Q: A glutamate between two tyrosines marks this helical site on the YlbF family regulator from Bellilinea caldifistulae.

The target is: MDNPILQNDTPQTNVNFLSEALQNLIDHLTHSEAFIRFRNAEQALMNDSTALDLLNQLARLQQTLKTQQRNNQPTEETLGHLRQLQLQVAEHPLIQDYEYSRETYIALIRQVNQQISQLIRLDFAALTRR

The starting antibody Fv is: VH: EVQLVQSGGDLVQPGGSLRLSCAVSGFSVSGASSTWVRQAPGRGLEWVSLIRGKDQTLYADSVKGRFTISRDNSKNTLYLQMNSLRVEDTAVYYCARAVIMKAIKFTILYWGQGTLVTVSS VL: DIQMTQSPSALSASVGDRVTITCQASQDIGSELNWYQQKPGKAPKLLIYDATDLETGVPSRFSGGGSGTDFTFTISSLQPEDIATYYCHQGFSYPHTFGQGTKVELK

How are swaps judged?

A: Structures and binding changes alike are computed, not measured. Numbering is sequential along each chain; H: and L: mark the antibody's heavy and light chains, and unprefixed residues are the target's.

Q: Does H:Arg97Tyr + H:Phe106Asp + L:Phe92Tyr + L:His96Leu hold the target more tightly?

A: Initially, H:Arg97 pairs with Glu91, H:Phe106 rests against Ala90 and Glu99, L:Phe92 meets Ile106, and L:His96 grazes Glu103. Seemingly not; the predicted grip loosens greatly, with no reliable placement. Putting aspartate near Glu99 may contribute.

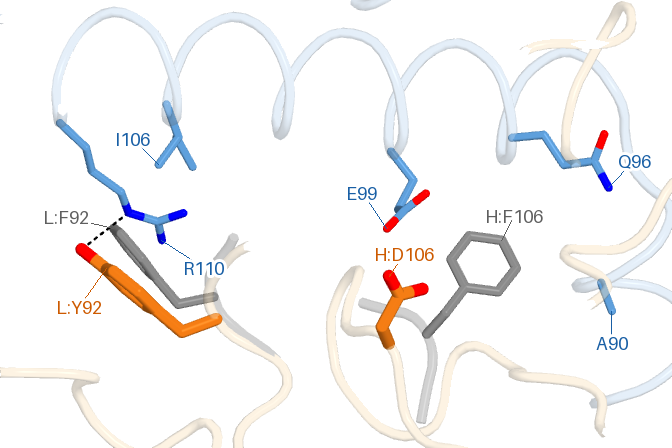
L:Phe92Tyr + H:Phe106Asp near Ala90, Glu99 and Ile106, with old side chains gray, new ones orange and target residues blue. These views use one predicted model apiece and draw its polar contacts as dashes; the description keeps to bonds found in a majority of the models.

Q: Is H:Val29Ile + H:Gln56Glu + H:Val99Ile + H:Ile104Phe likely to be stickier?

A: H:Val29 has no steady contact; H:Gln56 touches Tyr100, H:Val99 meets Gln86 and Leu87, and H:Ile104 meets Leu55 and Tyr98. No, it is predicted to be less sticky. H:Glu56 hydrogen-bonds to Thr104, but the antibody shifts, perhaps to fit the added bulk, losing hydrogen bonds to Gln96 and the H:Arg52–Glu99 salt bridge.

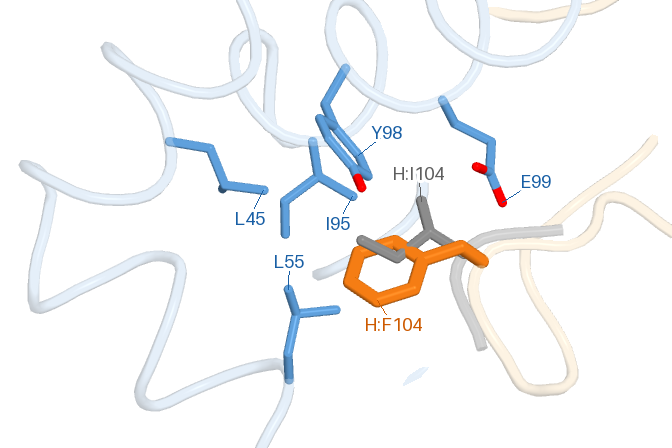
H:Ile104Phe beside Leu55, Tyr98 and Glu99.

Q: Any binding benefit from L:Glu32Tyr?

A: This CDR-L1 glutamate forms a salt bridge with Arg102. Yes, a predicted benefit, making this variant the baseline. Tyrosine lies against Arg102, L:Phe92 gains a backbone hydrogen bond there, and H:Phe106 reaches Ile95. A ring may suit arginine's broad surface better than a countercharge.

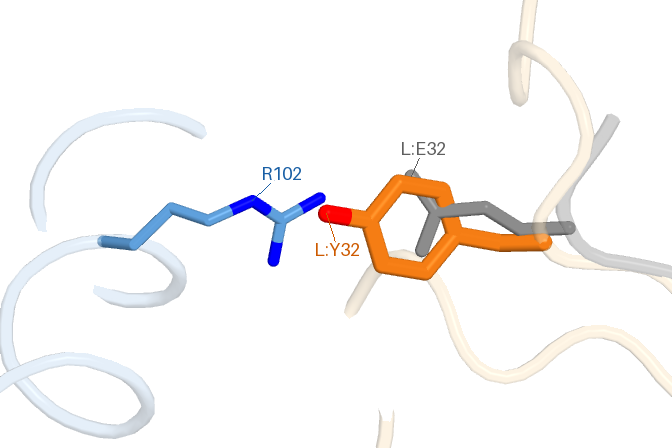
L:Glu32Tyr beside Arg102.

Q: Does H:Gly26Thr + H:Met101Thr + H:Tyr110Trp + L:Tyr32Gln tighten the hold?

A: H:Gly26 and H:Tyr110 skim Leu87, H:Met101 makes a backbone hydrogen bond to Gln62, and L:Tyr32 covers Arg102. Apparently not; the modelled grip is far looser. Removing the ring from Arg102 may matter, but the geometry is uncertain.

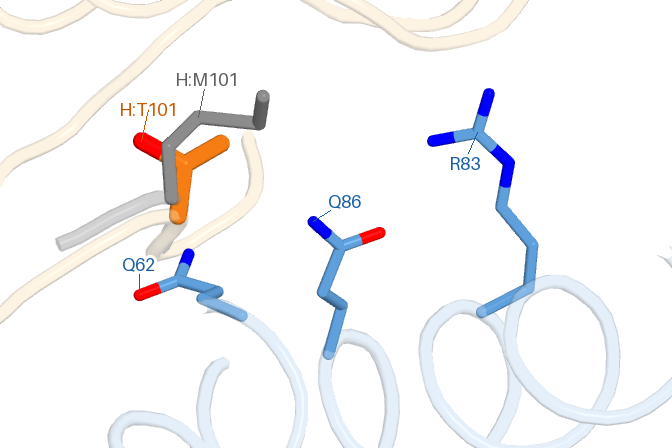
H:Met101Thr near Gln62, Arg83 and Gln86.

Q: Is H:Val99Leu likely to add stickiness?

A: This CDR-H3 valine sits against Gln86 and Leu87. No, expected stickiness falls. Leucine keeps both partners, but H:Arg97 loses a hydrogen bond to the Leu87 backbone, suggesting that extra length disturbs the loop.

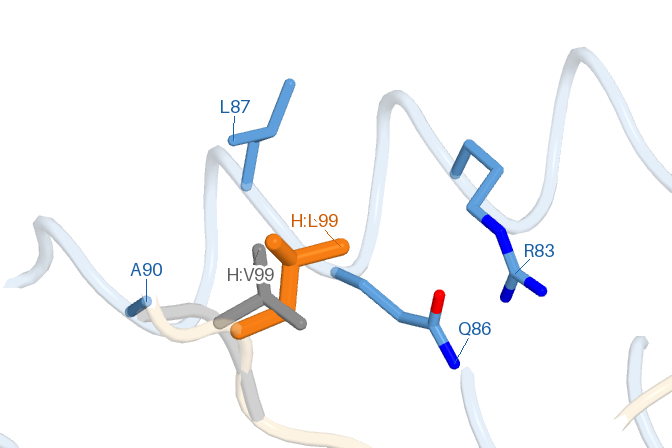
H:Val99Leu beside Gln86 and Leu87.

Q: Any benefit from H:Phe27Leu + H:Ser28Tyr + H:Phe106Leu + L:Phe92Leu?

A: H:Phe27 touches Leu87, H:Ser28 brushes Glu91, H:Phe106 spans Ala90, Ile95, Gln96 and Glu99, and L:Phe92 meets Arg102 and Ile106. None. It's a large predicted liability, with no dependable pose. Leucines may not fill the space the rings leave.

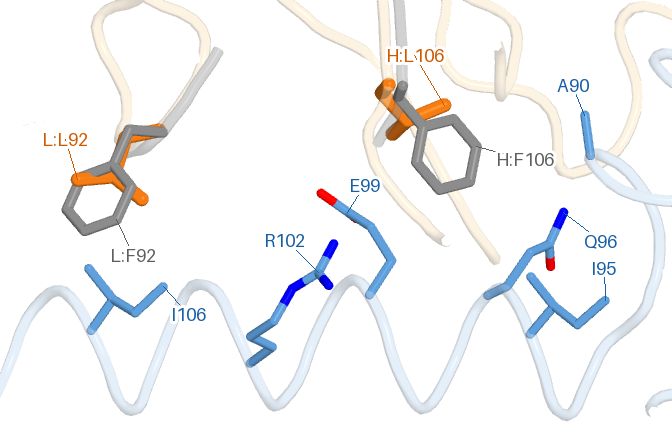
H:Phe106Leu + L:Phe92Leu near Ala90, Ile95 and Ile106.

Q: Does the H:Ala32Val variant hold on more tightly?

A: This CDR-H1 alanine just reaches Glu91 and Gln96. Seemingly not; its computed grip loosens. Valine presses against Glu91, while H:Phe27 and H:Arg97 lose Leu87, possibly displaced by its branching.

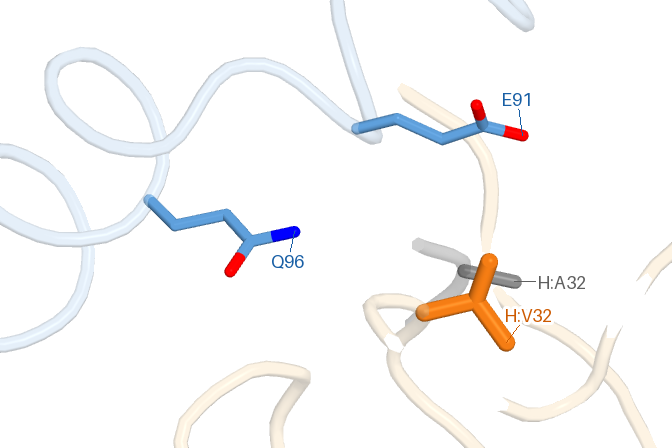
H:Ala32Val near Glu91 and Gln96.

Q: Is H:Phe27Tyr + H:Gly53Ala + H:Leu109Val + L:Tyr94Glu likely to be stickier?

A: The old residues contact Leu87, Gln96, Arg83 and Glu103, respectively. No, it is predicted to be far less sticky. No trustworthy arrangement emerges, though repulsion between L:Glu94 and Glu103 is plausible.

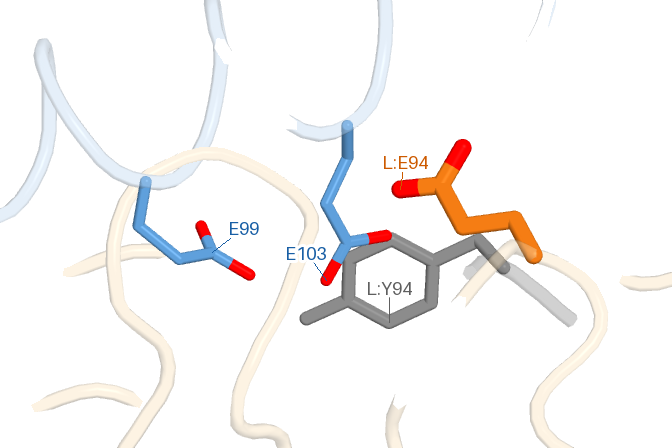
L:Tyr94Glu near Glu99 and Glu103, with the variant laid onto the baseline's pose.

Q: Any gain from H:Ser28Ala + H:Arg52Glu + H:Ile104Val + L:Tyr94His?

A: H:Ser28 grazes Glu91, H:Arg52 pairs with Glu99, H:Ile104 touches Leu55 and Tyr98, and L:Tyr94 meets Glu103. None. It's a major computed liability, and placement is unclear. The charge reversal facing Glu99 is one suspect.

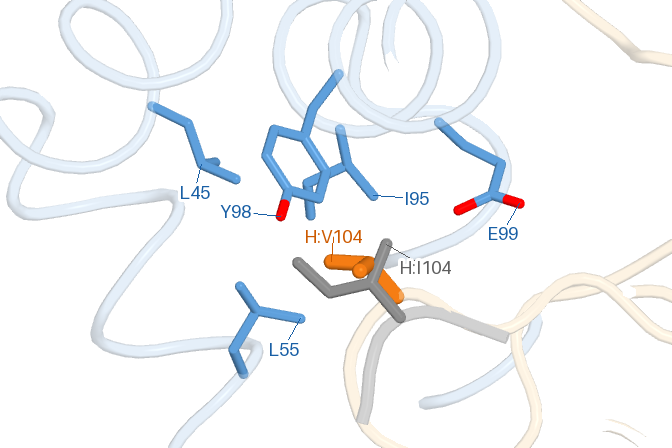
H:Ile104Val near Leu55, Ile95 and Tyr98.

Q: Does H:Ile100Val strengthen the hold?

A: This CDR-H3 isoleucine touches Val89 and Ala90 and bonds backbone to backbone with Gln86. Seemingly yes; the predicted grip tightens, and the swap joins the baseline. Valine keeps those contacts, so they don't explain the gain.

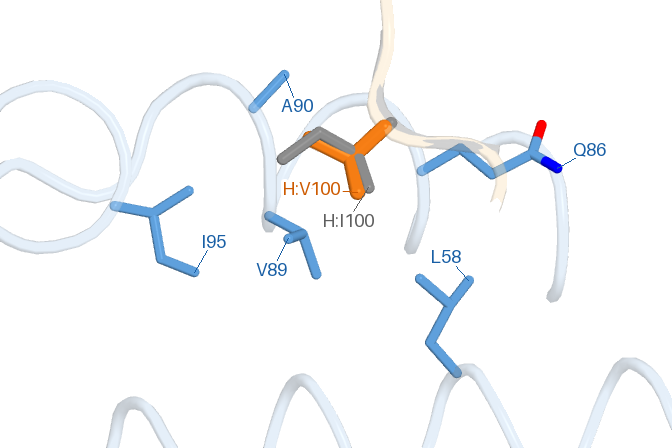
H:Ile100Val beside Gln86, Val89 and Ala90.

Q: Is L:Tyr94Ser likely to make the binder stickier?

A: This CDR-L3 tyrosine leans on Glu103 and makes a backbone hydrogen bond to it. No, modelled stickiness drops sharply. Serine finds no steady partner, H:Arg52 trades Glu99 for Glu103, and H:Phe27 leaves Leu87. With these neighbours, the ring may steady the interface.

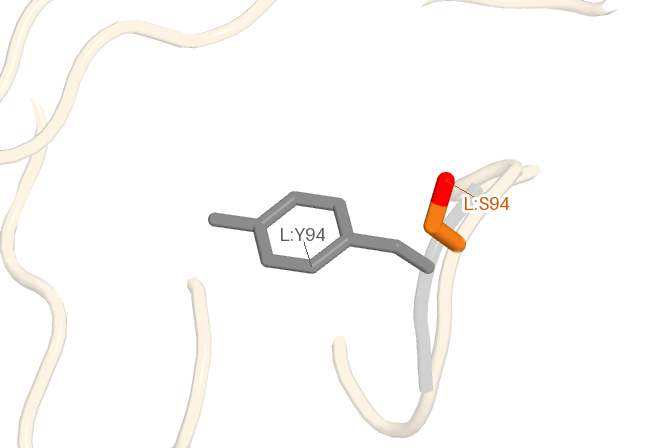
L:Tyr94Ser, with the old binder laid onto the new pose and no target residue close enough to draw.

Q: Any benefit from H:Ser34Met + L:Thr56Ala + L:Gly91Asn + L:Tyr94Ser?

A: H:Ser34 lacks a steady contact, L:Thr56 touches Leu65 and Leu79, L:Gly91 skims Arg102 and Glu103, and L:Tyr94 holds Glu103. Yes, a predicted benefit; all four enter the baseline. L:Ser94 now hydrogen-bonds to Glu103 and Arg110, and H:Arg52 bridges both Glu99 and Glu103. The other new residues touch lightly at most. They may help position the serine, but none can be credited individually.

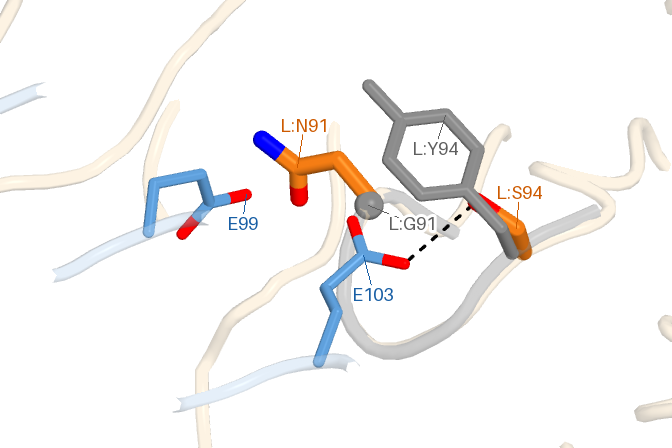
L:Tyr94Ser + L:Gly91Asn near Glu99 and Glu103.

Q: Does the L:Ser94Trp variant grip more tightly?

A: Serine bonds to Glu103 and Arg110. Seemingly not; the predicted hold loosens. Tryptophan rests against Glu103 without those bonds, and H:Arg52 loses Glu99, so its bulk probably disrupts the polar network.

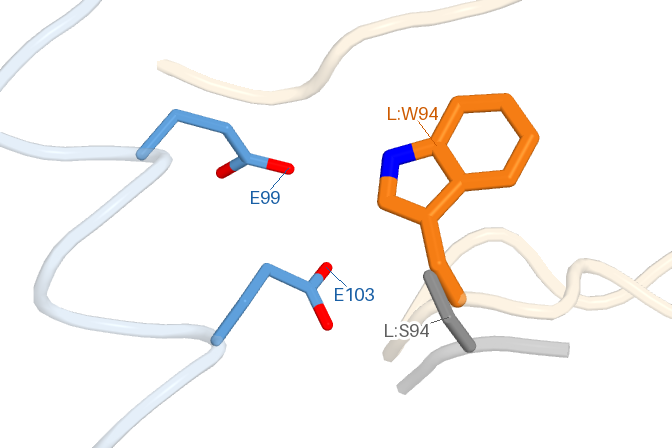
L:Ser94Trp near Glu99 and Glu103.

Q: Is H:Phe106Tyr likely to be stickier?

A: This CDR-H3 ring contacts Ala90, Ile95, Gln96 and Glu99. No, predicted stickiness is about unchanged, and the baseline stays. A new hydrogen bond to the Ala90 backbone may be offset by losing the H:Arg52–Glu99 bridge.

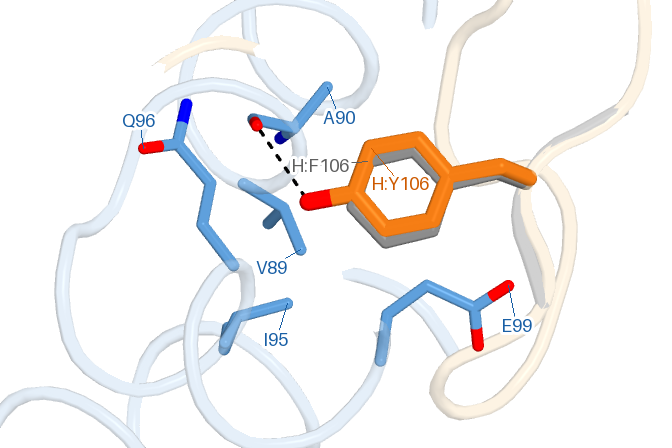
H:Phe106Tyr beside Ala90, Ile95 and Glu99.

Q: Which design comes out best?

A: The one carrying L:Glu32Tyr + H:Ile100Val + H:Ser34Met + L:Thr56Ala + L:Gly91Asn + L:Tyr94Ser. It is predicted to bind far better than the start, with a confidently modelled interface.

Its sequence is: VH: EVQLVQSGGDLVQPGGSLRLSCAVSGFSVSGASMTWVRQAPGRGLEWVSLIRGKDQTLYADSVKGRFTISRDNSKNTLYLQMNSLRVEDTAVYYCARAVVMKAIKFTILYWGQGTLVTVSS VL: DIQMTQSPSALSASVGDRVTITCQASQDIGSYLNWYQQKPGKAPKLLIYDATDLEAGVPSRFSGGGSGTDFTFTISSLQPEDIATYYCHQNFSSPHTFGQGTKVELK

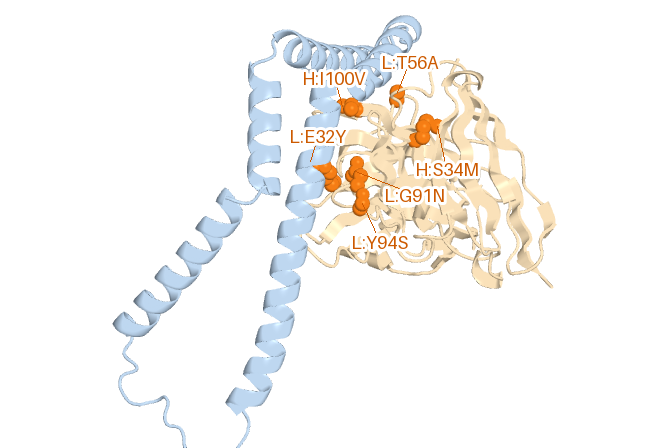
The final complex, with the target pale blue, the binder pale orange and changed side chains as orange spheres.

Q: What does this target want from a binder?

A: The predictions favor a closely fitted hydrophobic CDR-H3: valines at H:99 and H:100 against Leu87, Val89 and Ala90, isoleucine at H:104 by Leu55 and Tyr98, and a ring at H:106. They also favor tyrosine at L:32 against Arg102. Positive side chains meet the acidic stretch, with H:Arg97 at Glu91, H:Lys54 at Asp97, and H:Arg52 at Glu99 and Glu103. Serine at L:94 is favored only alongside its accompanying swaps.

They disfavor extra bulk at H:32 and H:99, and tryptophan at L:94. Stripping interface rings or placing acids opposite Glu99 and Glu103 also looks unfavorable, though that evidence comes mostly from combined swaps.